The target is a periplasmic binding protein from Streptomyces.

Target sequence: MKTAYRKQIETTTWAPLSGGPSGKFFLGTPLVTGARDVGLRIGAGLPEKEAGFVLKSYEEMDVLKDCDALIYSVQADGKPTPTTQALLDHKLWKGVPAVKAGRAFPSRHFVMANYTFAIATVDEIEGMLKKM

Starting antibody Fv, with heavy (HC) and light (LC) chains each numbered sequentially: VH: DVQLQESGPSLVKPSQTLSLTCSVTGDSVTNVGWSWIRKFPGNRLEYMGFVYSYGSADYNPSLKSRISITRDTSKNQYYLDLNSVTTEDTATYYCANNNLKYWGQGTLVTVSA VL: DIVLTQSPATLSVTPGNSVSLSCRASQSIKKNLHWYQQKSHESPRLLIKYAFMLLSGIPSRFSGSGSGTDFTLSINSVETEDFGMYFCQQTQPNSSTFGGGTKLEIK

The predicted pose of the binder on its target:
Amino acid sequence: MKTAYRKQIETTTWAPLSGGPSGKFFLGTPLVTGARDVGLRIGAGLPEKEAGFVLKSYEEMDVLKDCDALIYSVQADGKPTPTTQALLDHKLWKGVPAVKAGRAFPSRHFVMANYTFAIATVDEIEGMLKKM
Amino acid sequence: DVQLQESGPSLVKPSQTLSLTCSVTGDSVTNVGWSWIRKFPGNRLEYMGFVYSYGSADYNPSLKSRISITRDTSKNQYYLDLNSVTTEDTATYYCANNNLKYWGQGTLVTVSA
Amino acid sequence: DIVLTQSPATLSVTPGNSVSLSCRASQSIKKNLHWYQQKSHESPRLLIKYAFMLLSGIPSRFSGSGSGTDFTLSINSVETEDFGMYFCQQTQPNSSTFGGGTKLEIK
Repeated sequence: MKTAYRKQIETTTWAPLSGGPSGKFFLGTPLVTGARDVGLRIGAGLPEKEAGFVLKSYEEMDVLKDCDALIYSVQADGKPTPTTQALLDHKLWKGVPAVKAGRAFPSRHFVMANYTFAIATVDEIEGMLKKM
Repeated sequence: DVQLQESGPSLVKPSQTLSLTCSVTGDSVTNVGWSWIRKFPGNRLEYMGFVYSYGSADYNPSLKSRISITRDTSKNQYYLDLNSVTTEDTATYYCANNNLKYWGQGTLVTVSA
Repeated sequence: DIVLTQSPATLSVTPGNSVSLSCRASQSIKKNLHWYQQKSHESPRLLIKYAFMLLSGIPSRFSGSGSGTDFTLSINSVETEDFGMYFCQQTQPNSSTFGGGTKLEIK
């Protein structure tokens, strides 16, 4: 990551996520491989160093309230999966402070049978930091 | 939670070096970066500088020739050194964490002959 | 340097009334504007980050708005504990400056 963003990296907290089963969403470190390489600070009580994730109901979205930015998974064509689109359309999502501030950013990912992986590249994260 | 406490002299003579310590509990000085801010008489705030989690520092350009921010990871402390002070450096000095959510109580430093 | 101009310098208000405090930047800072409260003999307290984002534990009567150069802190139905100084701060990769403050005092 370029030195121009090092202070932003040190002063912001992030949460990676994707849509999950009906009425739920995933939080987890597999969504942030590039973010970990950049050194982004992860909030919302997420696992810090291992591939892992937590399933949250939509009613638990308050865990995101103190994050400065969010990363959500999209497919290679830039479109969310149906489950992630359902999350993005929900009124509780629209009420999240980082979402209202325009700091919810898409990232490409693999979709595996029982997992959703989002791999934010260093270039994607640099673009997100530039927009902040 | 995170707590910060400034310590150091309350009186410094002109031309000397002002040296302050920030003692940190509830977080590590290597986990995130840390800030120094000062408040002048008349309620003007000035951001002085930032030491990164990896030990480098960024400084306010107006202070860059006179300021140094360092740390001692074994004591979980970080430091402000301000050289060649004048009476215009009289202020309340605060240490604070990376996003300025947690502040110390502040310490008044008077620069006077 | 990016200059932040806060207005008014002093604002007198009767508890229960609502107020708005202004912070204007000399050039666009997008949403990189943060609001602090400082009461007498206390350290600054972060209220709002990134123009809109109310921190946990801050009463919902506080809100922020704005983008670019013009920013507002609003307090709906001012309470007696709200009196004190209010500062805005901008953060850019190479710069951070504070506004001159607005004193909120009892009328």

The structures and outcomes below are all computed predictions, and none has been checked by experiment.

## Round 1: HC Y52→H and LC S56→I

HC Y52, in CDR-H2, hydrogen-bonds to target R6 and lies against R6, K7 and E10. LC S56, in CDR-L2, hydrogen-bonds to target D66. The variant's predicted engagement with the target fades sharply, and the starting design remains the parent sequence.

The model cannot place this variant reliably. Histidine offers a smaller ring and isoleucine has no hydroxyl for D66, so either could be responsible.

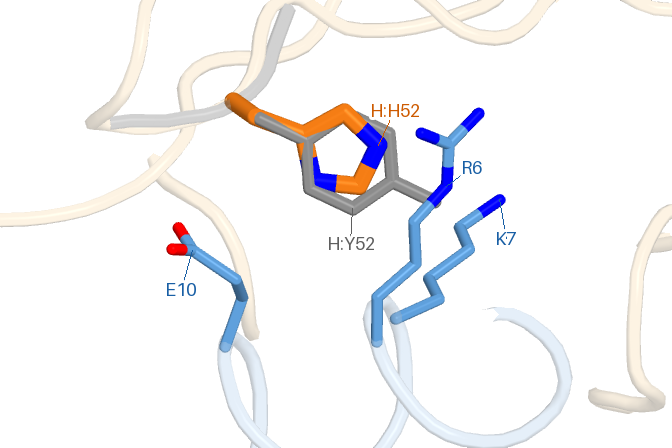
HC Y52→H, laid onto the earlier design's pose near target R6, K7 and E10, with the old side chain gray, the new one orange and target residues blue. Throughout, dashed lines are the polar contacts of just the one model drawn; the text goes by what most predictions agree on, which may be fewer bonds.

## Round 2: HC Y52→M

This time the tyrosine against target R6, K7 and E10 changes alone. In short, the prediction is much worse, and the mutation is dropped.

No dependable binding mode emerges. Methionine is hydrophobic but flexible, which suggests that these long target side chains need a flat ring to rest on.

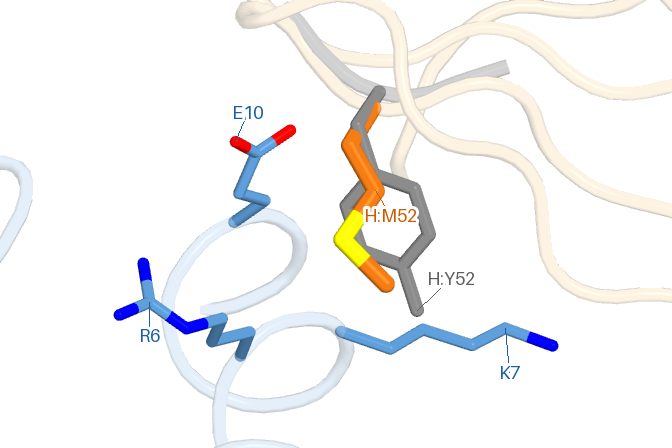
HC Y52→M beside target R6, K7 and E10.

## Round 3: HC Y54→W

HC Y54, also in CDR-H2, only grazes target R6 and E10. Compared with the parent sequence, tryptophan produces far looser predicted binding and is not kept.

The pose becomes uncertain, although the tyrosine contributed little contact. A bulkier ring may be hard to accommodate beside this charged patch.

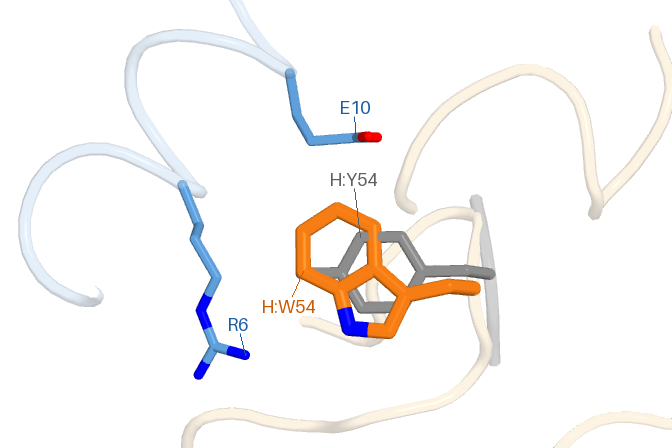
HC Y54→W with target R6 and E10.

## Round 4: HC Y52→V and LC Y50→F

HC Y52 covers target R6, K7 and E10, while LC Y50, in CDR-L2, rests against target D68 and R103. The computed call is far worse, so the parent sequence stands.

There is no trustworthy pose to inspect. Losing the HC ring could be enough, as in round 2, leaving the cost of removing the LC hydroxyl unknown.

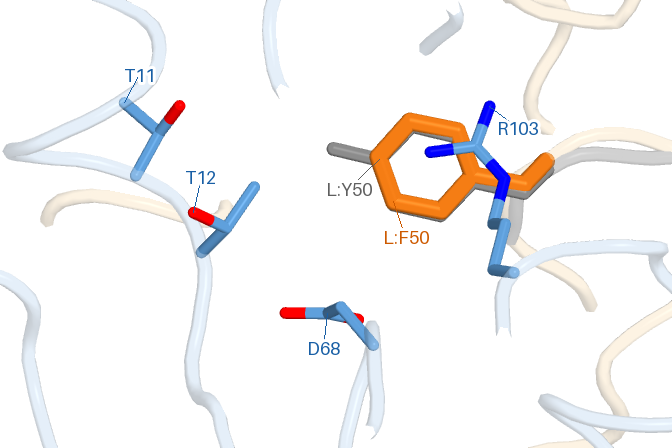
LC Y50→F, overlaid on the earlier design's pose, with target T11, T12, D68 and R103.

## Round 5: LC K31→H and LC N32→V

In CDR-L1, K31 hydrogen-bonds to the backbone of target A101, and N32 to target R103 and the backbone of M132. The variant shows a predicted affinity loss and is set aside.

Its placement is unresolved. Valine cannot make asparagine's side-chain hydrogen bonds, and histidine lacks lysine's reach, but their effects cannot be separated.

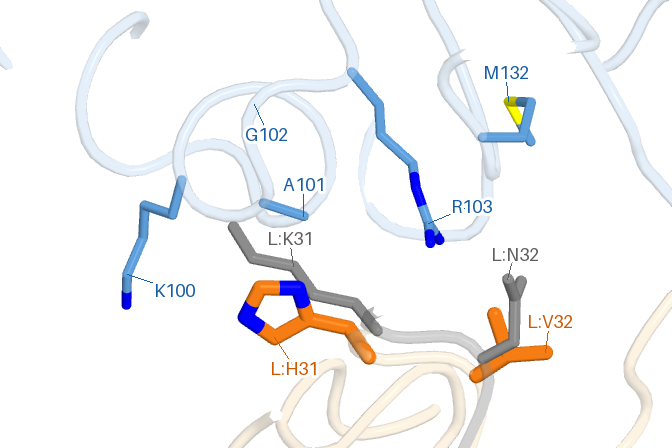
LC K31→H and N32→V near target K100, A101, G102, R103 and M132.

## Round 6: HC Y54→D

The tyrosine that skims target R6 and E10 becomes a small acid. Engagement with the target is predicted to intensify, and this variant becomes the parent sequence.

HC D54 forms a salt bridge with target R6, and HC S56 gains a hydrogen bond to the same arginine. In exchange, R6 loses its hydrogen bond to HC Y52 and its salt bridge to HC D58. Charge complementarity at position 54 apparently serves better than an aromatic ring.

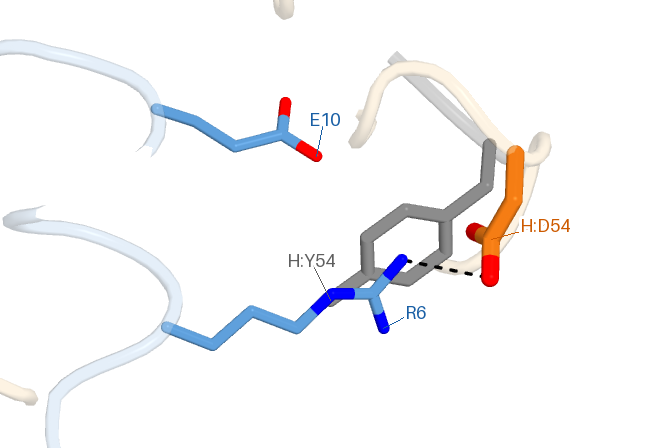
HC Y54→D beside target R6 and E10.

## Round 7: HC F50→I and HC N98→S

HC F50, in CDR-H2, sits against target K7, E10 and T11. HC N98, in CDR-H3, hydrogen-bonds to the backbone of E10 and contacts T11. The prediction, in brief, is much worse, and neither mutation is retained.

The model settles on no clear arrangement. Both replacements are smaller, so together they may leave this target helix poorly supported.

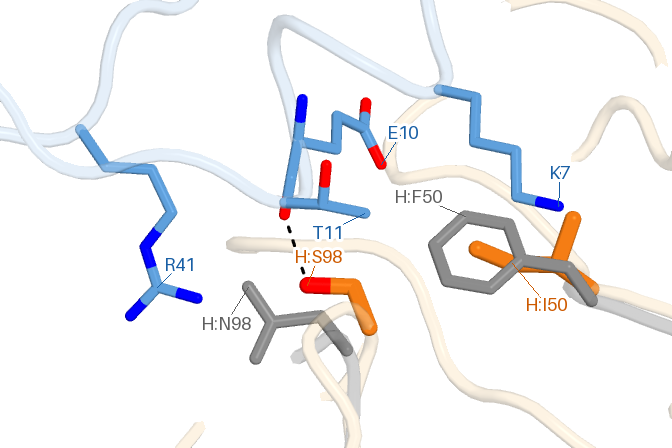
HC F50→I and N98→S around target K7, E10, T11 and R41.

## Round 8: HC F50→M and HC Y52→W

These neighboring rings together cover target R6, K7, E10 and T11. Against the parent sequence, the pair produces far looser modelled binding and is discarded.

Again the pose is unreliable. One ring disappears while the other grows, which may spoil a surface fitted to the helix.

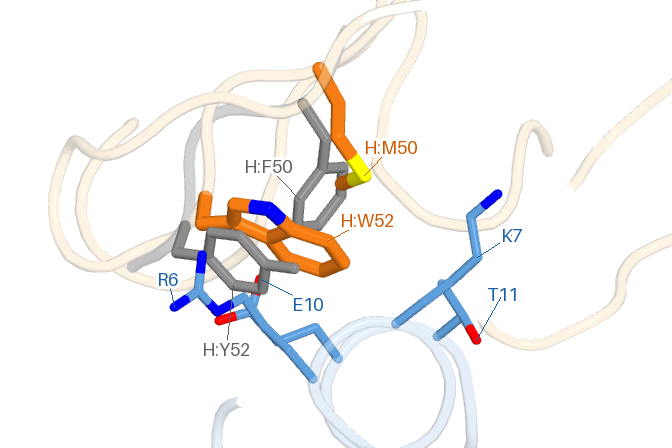
HC F50→M and Y52→W with target R6, K7, E10 and T11.

## Round 9: HC Y52→F and LC L55→W

HC Y52 now lies against target R6, K7 and E10 without a hydrogen bond. LC L55, in CDR-L2, brushes target D66. The predicted call is worse, and the parent sequence is unchanged.

HC F52 preserves the tyrosine's packing, consistent with a preference for a six-membered ring, and HC D58 gains a salt bridge to target K7. LC W55 presses against target D66, while LC K49 loses its hydrogen bond to that residue's backbone. The tryptophan may disturb this polar patch, though the missing HC hydroxyl could also matter.

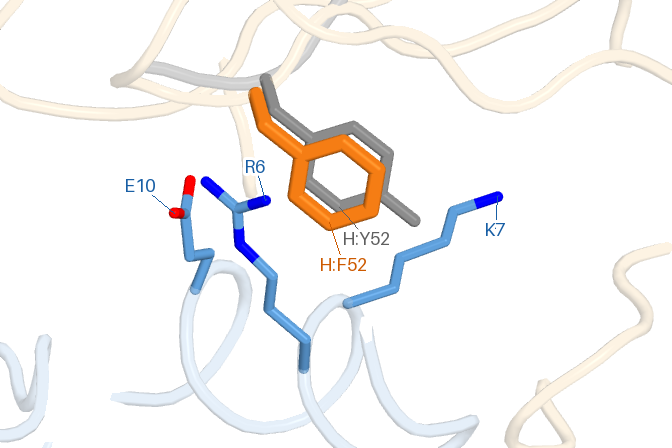
HC Y52→F against target R6, K7 and E10.

## Round 10: HC N31→S and LC P93→T

HC N31, in CDR-H1, hydrogen-bonds through its backbone to target R41. LC P93, in CDR-L3, makes only glancing contact with target A4, K7 and Q8. The variant brings a predicted affinity gain, and both mutations enter the parent sequence.

HC S31 now merely skims R41, and LC T93 has no consistent target contact. The new interactions lie elsewhere: HC S53 hydrogen-bonds to target R41, and LC N94 rests against target K7 and bonds to it through its backbone. Removing proline may let CDR-L3 settle closer, but neither mutation is tried alone.

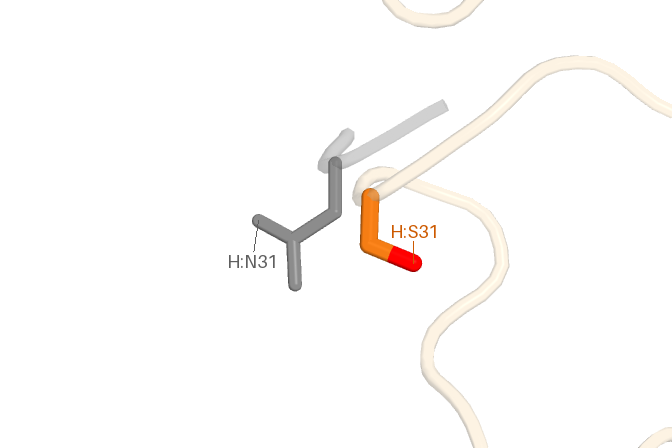
HC N31→S, with no target residue near enough to be drawn.

## Round 11: LC K31→T and LC F52→V

LC K31 by now only brushes target A101 and R103, and LC F52, in CDR-L2, makes no lasting contact. Modelled engagement with the target strengthens, and both mutations are carried forward.

LC V52 nestles against target A101, LC T31 grazes R103, and HC Y47 loses its packing against target K7. A compact hydrophobic side chain may fit the alanine better, and removing a lysine may ease repulsion near R103. Either or both could explain the gain.

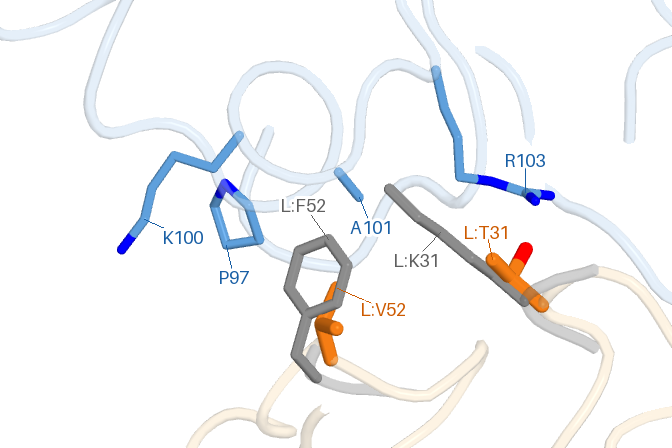
LC K31→T and F52→V near target P97, K100, A101 and R103.

## Round 12: HC Y52→E and LC K30→Y

HC Y52 lies along target R6, K7 and E10, and LC K30, in CDR-L1, hydrogen-bonds to the backbone of target K130. Summed up, the prediction is far worse, and the pair is dropped.

No credible pose results. Glutamate could pair with R6 or K7, but it removes the ring and brings a like charge near E10. Losing the LC lysine may add to the cost.

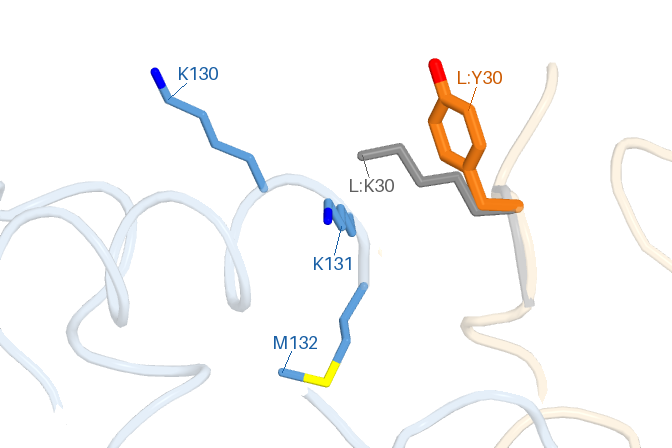
LC K30→Y, superposed on the earlier design's pose, beside target K130, K131 and M132.

## Round 13: HC V32→Y and LC K49→N

HC V32, in CDR-H1, contacts target R41. The framework residue LC K49 forms a salt bridge with target D68 and a hydrogen bond to the backbone of D66. Relative to the parent sequence, predicted binding is looser, so neither mutation stays.

HC Y32 still contacts R41, and HC G33 picks up a backbone hydrogen bond to target E10. LC N49, shorter and uncharged, hardly reaches D68. Losing the lysine's hold on this acidic loop is the likelier cause, though it is not isolated.

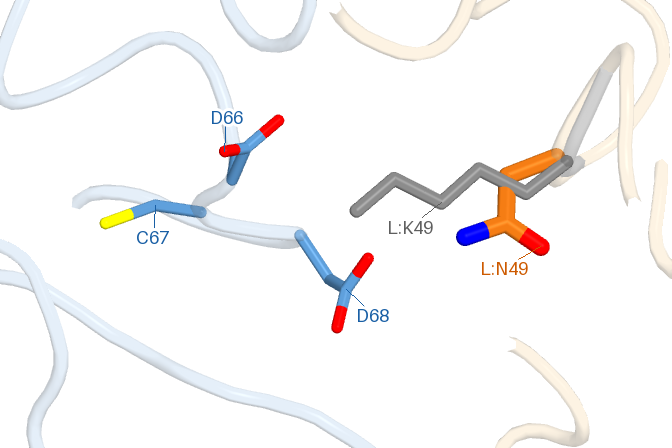
LC K49→N with target D66, C67 and D68.

## Round 14: HC N98→D and LC T31→N

HC N98 bonds to the backbone of target E10 and contacts T11, while LC T31 lightly touches target R103. The computed call is worse, and the parent sequence holds.

HC D98 keeps the T11 contact and gains a salt bridge with target R41, and LC N31 bonds to the backbone of target A101. However, the bond to E10 is gone. Aspartate cannot donate that hydrogen bond and places a negative charge near E10, which may outweigh the new interactions.

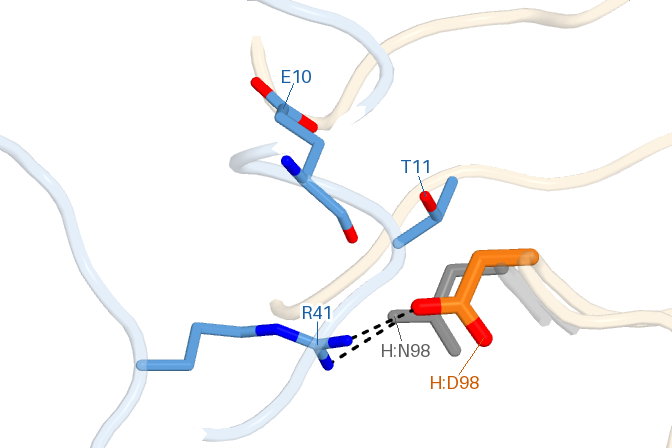
HC N98→D among target E10, T11 and R41.

## Round 15: HC Y52→W and LC Y50→F

The HC tyrosine covers target R6, K7 and E10, and the LC tyrosine covers D68 and R103. The variant shows a large predicted affinity loss and is not adopted.

The model finds no convincing placement. Both mutations have appeared before, only in pairs that also fared much worse, so blame cannot be assigned. Aromatic character alone is evidently not enough to preserve these two sites.

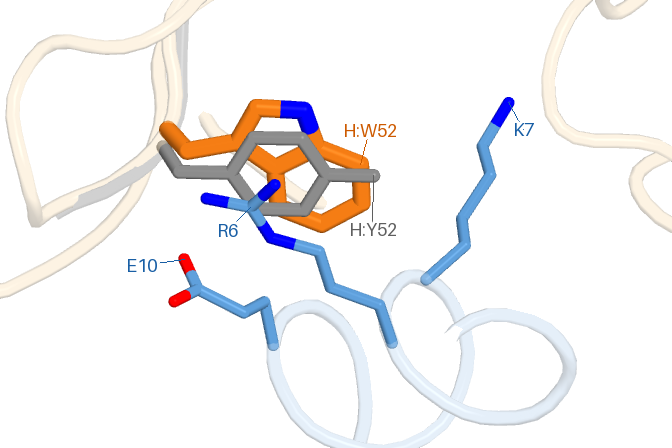
HC Y52→W beside target R6, K7 and E10.

## The resulting design

The best design is the round 11 variant, carrying HC N31→S and Y54→D with LC K31→T, F52→V and P93→T. It is predicted to bind far better than the start, and its interface is modelled with confidence.

Final sequence: VH: DVQLQESGPSLVKPSQTLSLTCSVTGDSVTSVGWSWIRKFPGNRLEYMGFVYSDGSADYNPSLKSRISITRDTSKNQYYLDLNSVTTEDTATYYCANNNLKYWGQGTLVTVSA VL: DIVLTQSPATLSVTPGNSVSLSCRASQSIKTNLHWYQQKSHESPRLLIKYAVMLLSGIPSRFSGSGSGTDFTLSINSVETEDFGMYFCQQTQTNSSTFGGGTKLEIK

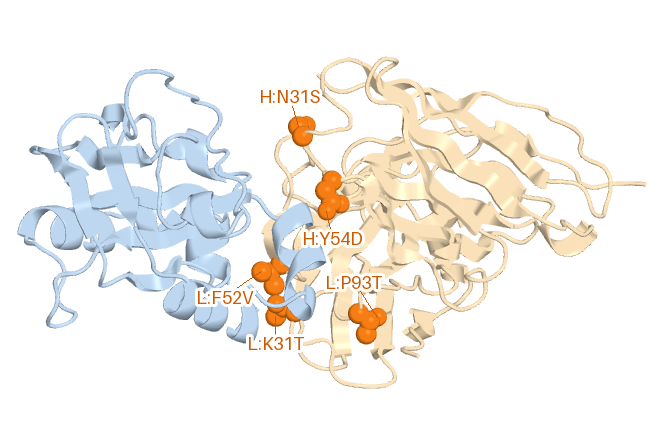
The whole final complex, with the target pale blue, the binder pale orange and side chains that differ from the start as orange spheres.

## What the target wants

At the target helix bearing R6, K7, E10 and T11, the predictions favor aromatic packing ringed by polar partners. HC F50 and Y52 supply the rings, HC D54 and S56 hold R6, and HC S53 and N98 hydrogen-bond to E10. HC Y47 and LC N94 bond to K7 in the final model, while HC V32 and the backbone of HC S31 meet target R41.

At the target's acidic loop, they favor a long cation at LC 49 for D66 and D68, a hydroxyl at LC 56 for D66, and tyrosine at LC 50 against D68 and R103. Hydrophobic LC V52 and M53 suit the patch formed by target P97, A98 and A101, and LC K30 reaches the backbone of target K130.

The clearest predicted hazards are replacing HC Y52, where every variant fares worse, and enlarging HC 54 to tryptophan. Paired mutations also caution against shortening LC K49, putting an acid at HC 98 or giving up the HC F50 ring. The predicted gains come mostly from residues with marginal target contact, changed while the central rings stay in place.